# Reading a nanobody interface, side chain by side chain

Our starting design was a 126-residue nanobody that sat against helices and a loop of an archaeal putative pterin-4-alpha-carbinolamine dehydratase, mainly through CDR2 and CDR3.

The target: MSSLEKLASEKSIERKGIPPMTKKEAEPLLQVLHGWTLSDGSIEKEFQFKSYLAGLDFAYSVGKIAEEQDHHPDILIRWRRVKLTLSTHSVKGLSQNDFIVAAKSEVKYRETSPG

The starting nanobody: QVQLVESGGGLVQPGGSLRLSCAASGFTSPSDRVDTMGWFRQAPGQGLEAVAAIIIFLETAYYADSVKGRFTISRDNSKNTLYLQMNSLRAEDTAVYYCAASKRMFFTTPSAFDYWGQGTLVTVSS

In silico complex, binder last:
Amino acid sequence: MSSLEKLASEKSIERKGIPPMTKKEAEPLLQVLHGWTLSDGSIEKEFQFKSYLAGLDFAYSVGKIAEEQDHHPDILIRWRRVKLTLSTHSVKGLSQNDFIVAAKSEVKYRETSPG
Amino acid sequence: QVQLVESGGGLVQPGGSLRLSCAASGFTSPSDRVDTMGWFRQAPGQGLEAVAAIIIFLETAYYADSVKGRFTISRDNSKNTLYLQMNSLRAEDTAVYYCAASKRMFFTTPSAFDYWGQGTLVTVSS
């Protein structure tokens, strides 16, 4: 299994009193995701599609992941582009759950891309 | 019951080397699985400082800026043993070194680590 697939196989777990991840802690996880950018307290990536409806299908699939994991990205749907933004409000920053849902979304994107 | 046992500490001259080991045992339940193992140190009169850590399933390492290029963290999967190779040691590396493990992917936050060893003293002195 690739590092991306290993990260995507983890479950999102929320606990009280968990501190936010530091930038140093986030950096190795960002390298696994490739193409995601870090800003203050969030990570984000814009995905490209061959059609608007393919973008909507992807957004719906990410929504199902979010419900299963009880951890919800902001999803911005534009013309043949979908931007995901992840952060963890309970820690006012990043948690490993942000990276887990991002990794699951990456795997979904790759599964729905034509060969 | 989970146990972490450190060894390899001692007295060494500046510029010398030491290798610390941490034998991990007692992981008898799925709920005992850890994602991170690492080393913290505490110098006299100071708080705990994260030295190095590894996310086991990613095999990704973290190093404090003060030890980069001098220390190397590694793990022997077959022996469930964590190592810290410390080269080019300096007086400021003098501390008690603790092996620690976390059920989460944290590197630098002591309160996020669930299991701790007893510590091993490293003294760097002329």
């Amino acid at each position: 299994m690739s590092s991306l697939e290993k990260l995507a196989s983890e479950k999102s777990i929320e606990r009280k009193g968990i501190p936010p991840m530091t930038k140093k802690e986030a950096e190795p996880l960002l390298q696994v995701l490739h193409g995601w950018t870090l800003s203050d307290g969030s990570i984000e990536k814009e995905f490209q599609f061959k059609s608007y409806l393919a973008g909507l299908d992807f957004a719906y699939s990410v929504g199902k992941i979010a419900e299963e994991q009880d951890h919800h990205p902001d999803i911005l749907i534009r013309w043949r582009r979908v931007k995901l933004t992840l952060s963890t409000h309970s820690v006012k920053g990043l948690s490993q759950n942000d990276f887990i849902v991002a990794a699951k979304s990456e795997v979904k994107y790759r599964e729905t891309s034509p060969g | 019951q989970v146990q972490l046992v450190e060894s390899g500490g001692g007295l060494v001259q500046p510029g010398g080397s030491l290798r610390l080991s941490c034998a991990a045992s007692g992981f008898t339940s799925p709920s005992d699985r850890v994602d991170t193992m690492g080393w913290f140190r505490q110098a006299p009169g100071q708080g705990l400082e994260a030295v190095a850590a590894i996310i086991i399933f990613l095999e990704t390492a973290y190093y404090a800026d003060s030890v980069k290029g001098r220390f190397t963290i590694s793990r022997d999967n077959s022996k469930n043993t964590l190592y810290l190779q410390m080269n080019s040691l300096r007086a400021e590396d003098t501390a008690v070194y603790y092996c620690a493990a976390s059920k989460r992917m944290f590197f630098t936050t002591p309160s996020a680590f669930d299991y701790w060893g007893q510590g091993t003293l490293v003294t760097v002195s002329s």

Numbering here runs sequentially along each chain, without an antibody scheme. In CDR2, binder Phe57 and Leu58 lay against the target's N-terminal helix, and binder Thr60 met target Pro28. In CDR3, Met105 nestled among the target's Leu7, Leu29, Gln96 and Ile100, while the next three binder residues gathered around target Glu25.

The structures and binding changes we will discuss all came from computation, with nothing measured at the bench. Each binder mutant was compared with its parent sequence, the best design up to that point.

## 1. Leu58 to Gln

The Leu58 to Gln mutant was expected to show weaker binding than the parent sequence. The leucine had rested against target Ser3 and Val32, whereas the mutant could not be placed reliably on the target. A polar amide may have suited this partly greasy patch poorly, and leucine stayed.

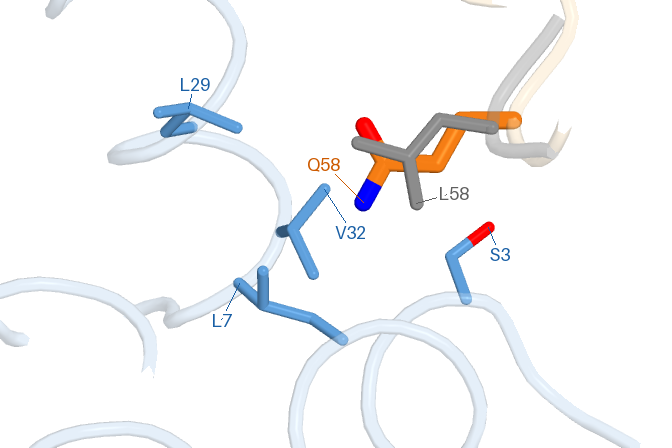
Leu58 to Gln is laid onto the earlier pose, with the old side chain gray, the new one orange, and target Ser3, Leu7, Leu29 and Val32 blue. Here and below, any dashes link polar atoms that lie close in one sampled model; the description keeps to bonds found in a majority of the models.

## 2. Phe57 to His and Thr108 to His

Together, Phe57 to His and Thr108 to His were predicted to be unfavorable for binding. The phenylalanine had covered target Lys6, Leu7 and Glu10, and the threonine had hydrogen-bonded to target Glu25. With two changes and no trustworthy arrangement of the complex, we could blame neither histidine alone. Both were dropped.

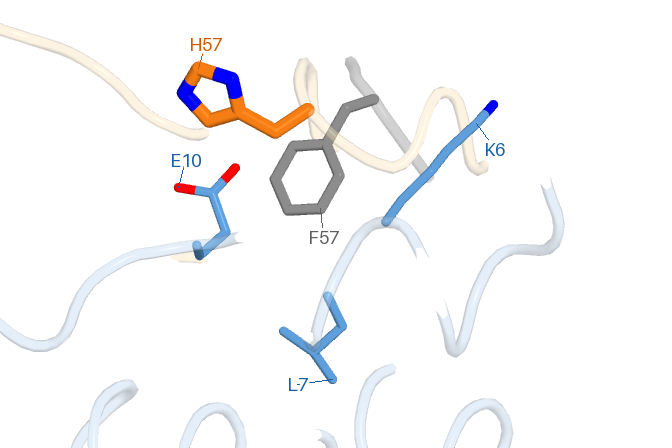
Phe57 to His is shown beside target Lys6, Leu7 and Glu10.

## 3. Arg104 to Leu

With Arg104 changed to Leu, the nanobody was predicted to bind more strongly. The arginine had touched target Gln96, but it had also held a positive charge near target Arg15. Leucine kept the first contact and settled against target Ile13, Arg15 and Ile18. Trading repulsion for nonpolar packing probably explained the gain, and this mutant became the parent sequence.

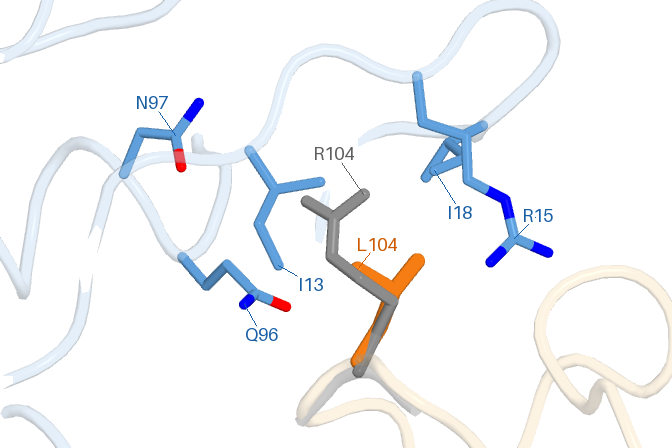
Arg104 to Leu appears among target Ile13, Arg15, Ile18 and Gln96.

## 4. Thr108 to Lys

In silico, the affinity of the Thr108 to Lys mutant was on par with the parent sequence. Lysine preserved the backbone hydrogen bond to target Glu25 but lost threonine's side-chain bond, lying along target Lys24 and Glu25 instead. The new packing may have offset that loss. Threonine was retained.

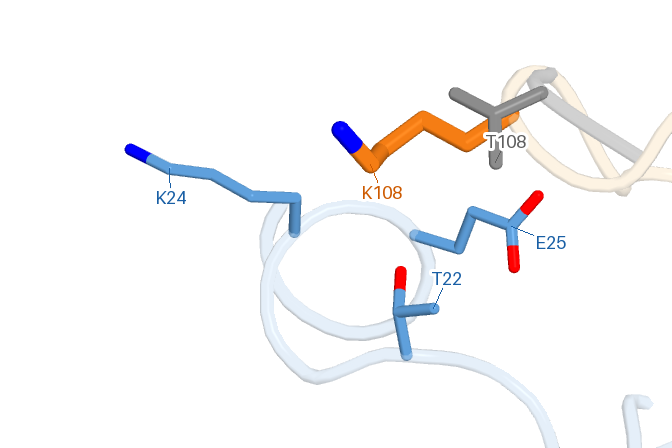
Thr108 to Lys is drawn with target Thr22, Lys24 and Glu25.

## 5. Leu58 to Val

In the Leu58 to Val mutant, the binder's modelled hold was weaker. Valine still reached target Val32, but no longer target Ser3. Taken with the glutamine result, this suggested that the position needed both nonpolar character and length, so leucine remained.

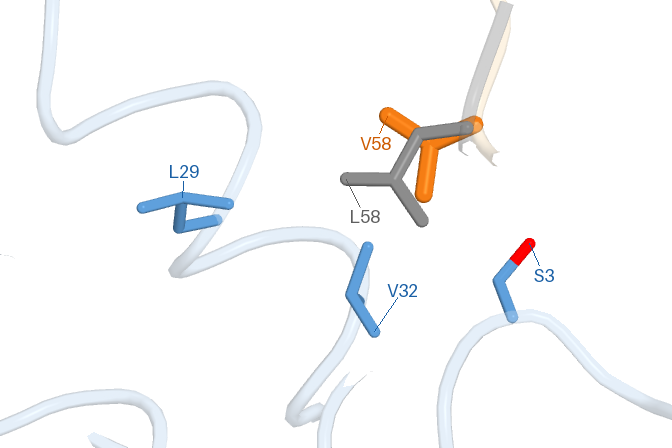
Leu58 to Val is shown near target Ser3, Leu29 and Val32.

## 6. Asp114 to Glu

Judged against the parent sequence, the computed hold of the Asp114 to Glu mutant was neither firmer nor looser. This CDR3 aspartate had formed a salt bridge with target Arg15, while glutamate found no lasting partner, and packing was reshuffled elsewhere. The bridge was perhaps dispensable, or its loss compensated. The substitution was not kept.

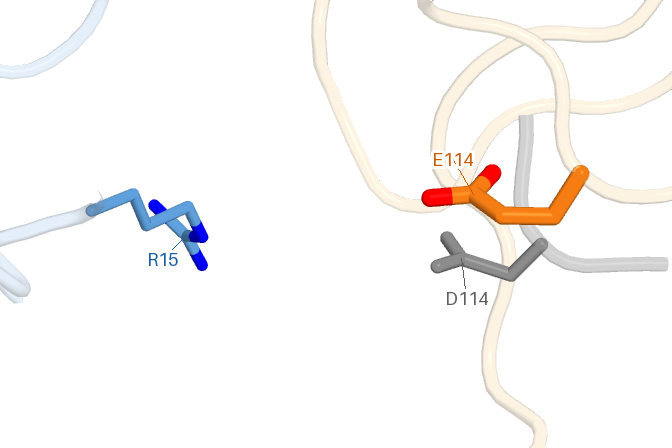
Asp114 to Glu appears with target Arg15.

## 7. Phe107 to Tyr

The Phe107 to Tyr mutant was expected to bind about as well as the parent sequence. Both rings lay against target Glu25 and Pro28, and the backbone hydrogen bond to that glutamate persisted. Tyrosine added packing against target Lys24 and hydrogen bonds to the target backbone at Lys24 and Glu25. Those bonds may only have repaid the cost of taking a hydroxyl out of water, and the parent sequence stood.

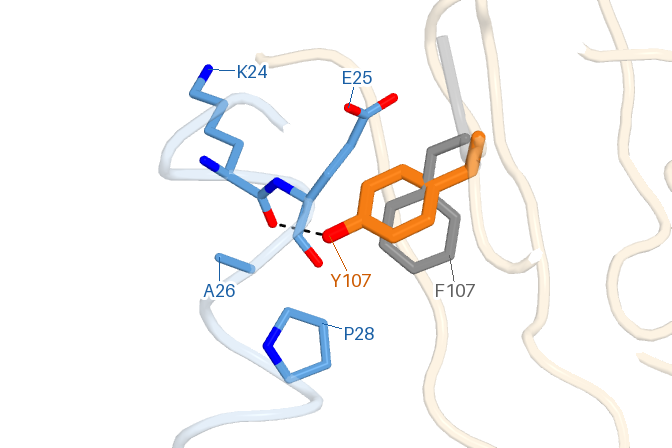
Phe107 to Tyr is drawn beside target Lys24, Glu25, Ala26 and Pro28.

## 8. Ile55 to Phe and Leu104 to Glu

The pairing of Ile55 to Phe with Leu104 to Glu was predicted to be strongly unfavorable. In CDR2, the isoleucine had only grazed target Leu29, while the leucine had occupied the patch around target Arg15. No dependable binding geometry emerged for the mutant. A bulky ring might have crowded the interface, or a carboxylate might have sat badly beside the target's isoleucines, but we could not separate these possibilities. Neither substitution went forward.

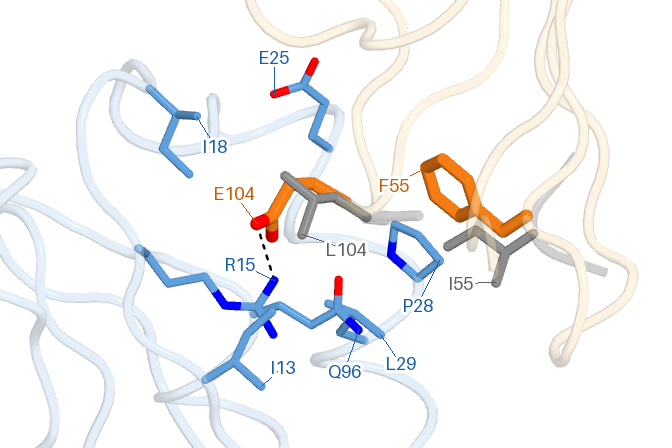
Leu104 to Glu and Ile55 to Phe are shown with target residues including Ile13, Arg15, Ile18 and Leu29.

## 9. Thr60 to Val

With Thr60 changed to Val, the nanobody was predicted to bind far more strongly. These side chains have nearly the same shape, and both leaned on target Pro28, but valine offered a methyl in place of a hydroxyl. That plausibly suited the nonpolar proline ring better.

The neighbors adjusted too. Binder Ile55 closed onto target Leu29, and binder Leu58 gained contact with target Lys6 and a backbone hydrogen bond to target Ser3. In exchange, binder Phe57 left target Leu7, binder Leu58 left target Val32, and binder Asp65 lost its salt bridge to target Lys24. This mutant became the parent sequence.

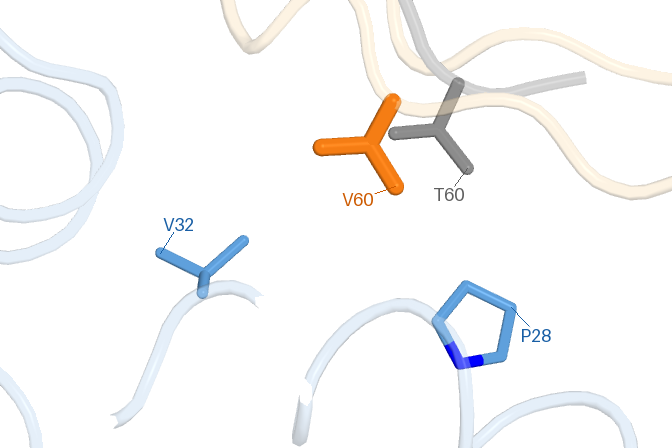
Thr60 to Val appears beside target Pro28 and Val32.

## 10. Phe57 to Tyr

In silico, the affinity of the Phe57 to Tyr mutant declined sharply. Phenylalanine had spanned target Lys6 and Glu10, but tyrosine kept only the latter, and binder Thr109 also came away from target Pro19. This site seemed to dislike a more polar ring, a reading consistent with the earlier histidine pair. Phenylalanine stayed.

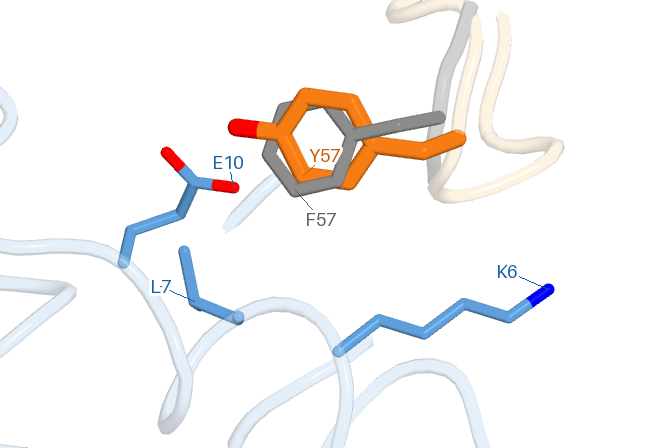
Phe57 to Tyr is drawn with target Lys6, Leu7 and Glu10.

## 11. Met105 to Tyr and Phe106 to Tyr

In the mutant carrying Met105 to Tyr and Phe106 to Tyr, the modelled hold was essentially unchanged. Binder Tyr105 stayed anchored to target Gln96, but exchanged methionine's contact with target Leu7 for a hydrogen bond to target Glu10. Binder Tyr106 still covered target Pro19, Met21 and Glu25, adding a bond to the proline's backbone. Even with a new salt bridge from binder Glu59 to target Lys6, gains and losses apparently cancelled, and the pair was set aside.

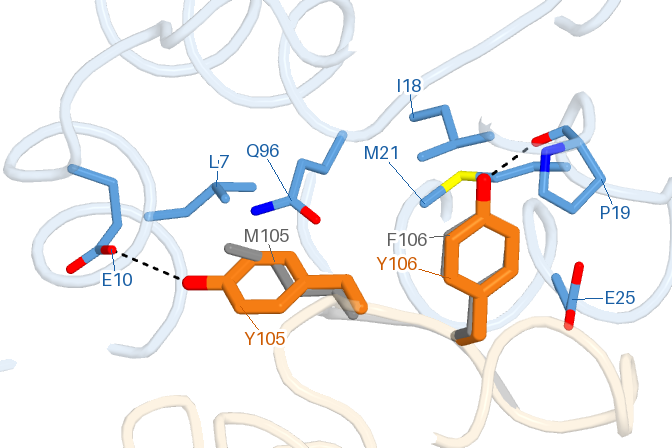
Phe106 to Tyr and Met105 to Tyr appear with target residues including Leu7, Glu10, Pro19 and Gln96.

## 12. Arg33 to Lys and Tyr62 to Arg

Judged against the parent sequence, the mutant with Arg33 to Lys and Tyr62 to Arg had a looser predicted hold. In CDR1, lysine preserved the salt bridge to target Glu10. In CDR2, arginine pressed against target Pro28, which tyrosine had merely brushed. Meanwhile, binder Ile55 and Leu58 lost the contacts they had gained alongside Val60. That disturbance may have mattered, though we could not assign it to either substitution, and both were discarded.

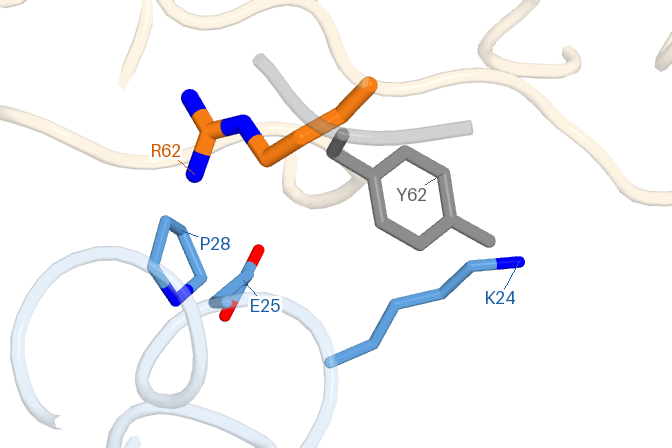
Tyr62 to Arg is shown near target Lys24, Glu25 and Pro28.

## 13. Phe106 to His

The Phe106 to His mutant was expected to roughly match the parent sequence in binding. The smaller ring still lay against target Pro19, Met21 and Glu25, and it hydrogen-bonded to that glutamate and the proline's backbone. As with tyrosine, preserving the ring's packing seemed to be enough, and extra polar bonds brought no clear benefit. Phenylalanine was kept.

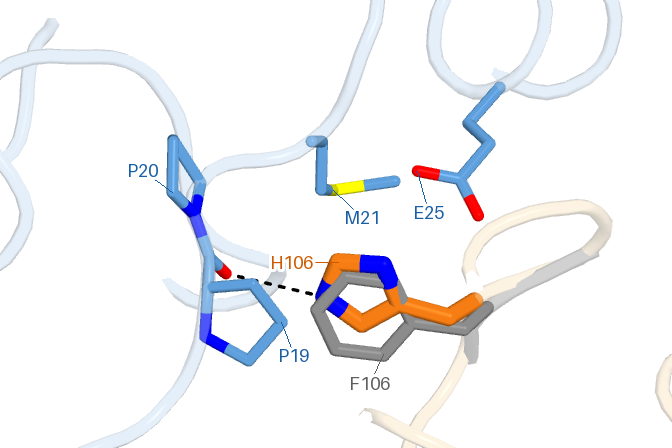
Phe106 to His is drawn among target Pro19, Pro20, Met21 and Glu25.

## 14. Ala61 to Thr and Phe107 to Leu

Together, Ala61 to Thr and Phe107 to Leu were computed to be favorable for binding. Their own contacts did not explain why: threonine, like alanine, only skimmed target Pro28, and leucine reproduced phenylalanine's contacts with target Glu25 and Pro28. Elsewhere, binder Tyr62 settled against target Lys24 and binder Thr108 hydrogen-bonded to target Thr22, although binder Leu104 slipped off target Ile18. The credit belonged to the pair, and both entered the parent sequence.

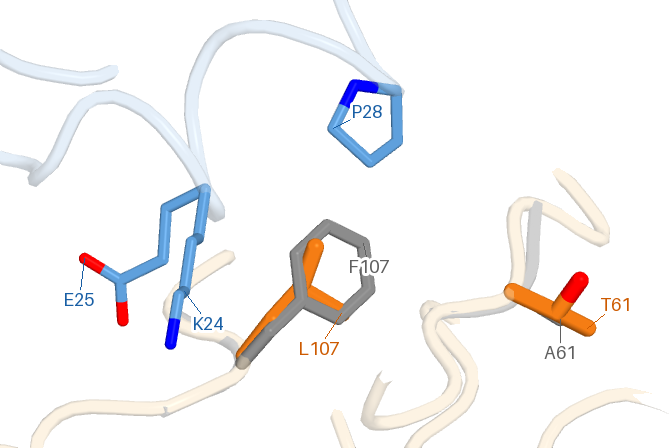
Phe107 to Leu and Ala61 to Thr appear beside target Lys24, Glu25 and Pro28.

## 15. Val60 to Tyr and Phe106 to Glu

With Val60 changed to Tyr and Phe106 to Glu, the nanobody was predicted to bind far less strongly. Tyrosine still met target Pro28, but glutamate gave up the phenylalanine's packing and brought a negative charge near target Glu25. The binder shifted, and its Leu58 lost hold of target Ser3. Repulsion, crowding or both could have been responsible, and neither substitution was retained.

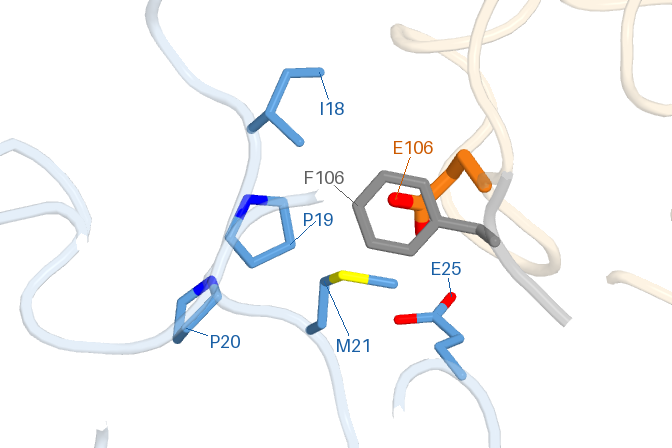
Phe106 to Glu is shown with target Ile18, Pro19, Pro20, Met21 and Glu25.

## What this target asked of a binder

The best design overall was mutant 14, carrying Thr60 to Val, Ala61 to Thr, Arg104 to Leu and Phe107 to Leu. Its predicted binding was far better than that of the starting design, and its interface was modelled with confidence.

The final nanobody: QVQLVESGGGLVQPGGSLRLSCAASGFTSPSDRVDTMGWFRQAPGQGLEAVAAIIIFLEVTYYADSVKGRFTISRDNSKNTLYLQMNSLRAEDTAVYYCAASKLMFLTTPSAFDYWGQGTLVTVSS

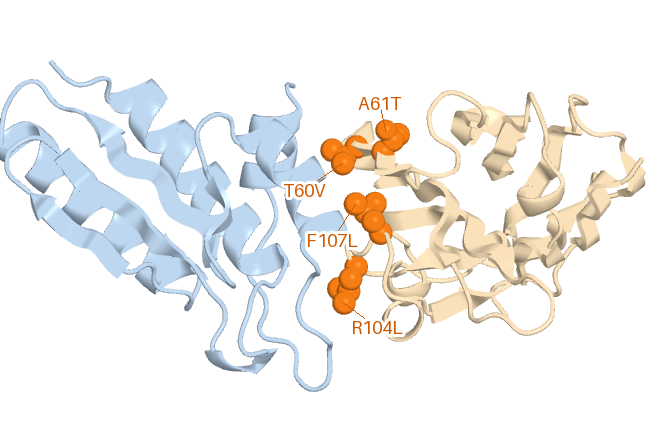
The whole final complex shows the target in pale blue, the binder in pale orange, and side chains that differ from the start as orange spheres.

So what did the predictions favor? In the binder's CDR2, they favored nonpolar side chains of the right size: Phe57 against target Lys6 and Glu10, Leu58 reaching target Ser3, and a compact Val60 on target Pro28. In CDR3, they favored an uncharged Leu104 beside target Arg15, with backbone hydrogen bonds running from binder residue 105 to target Gln96 and from binder residues 107 to 109 to target Glu25. Binder position 106 accepted several kinds of ring, while Leu107 was tested only together with Thr61.

The predictions argued against adding polarity at binder positions 57, 58 and 60, shortening binder Leu58, and placing like charges beside target Arg15 or, less certainly, target Glu25. Across this surface, they rewarded well-fitted nonpolar contact more reliably than extra hydrogen bonds or salt bridges.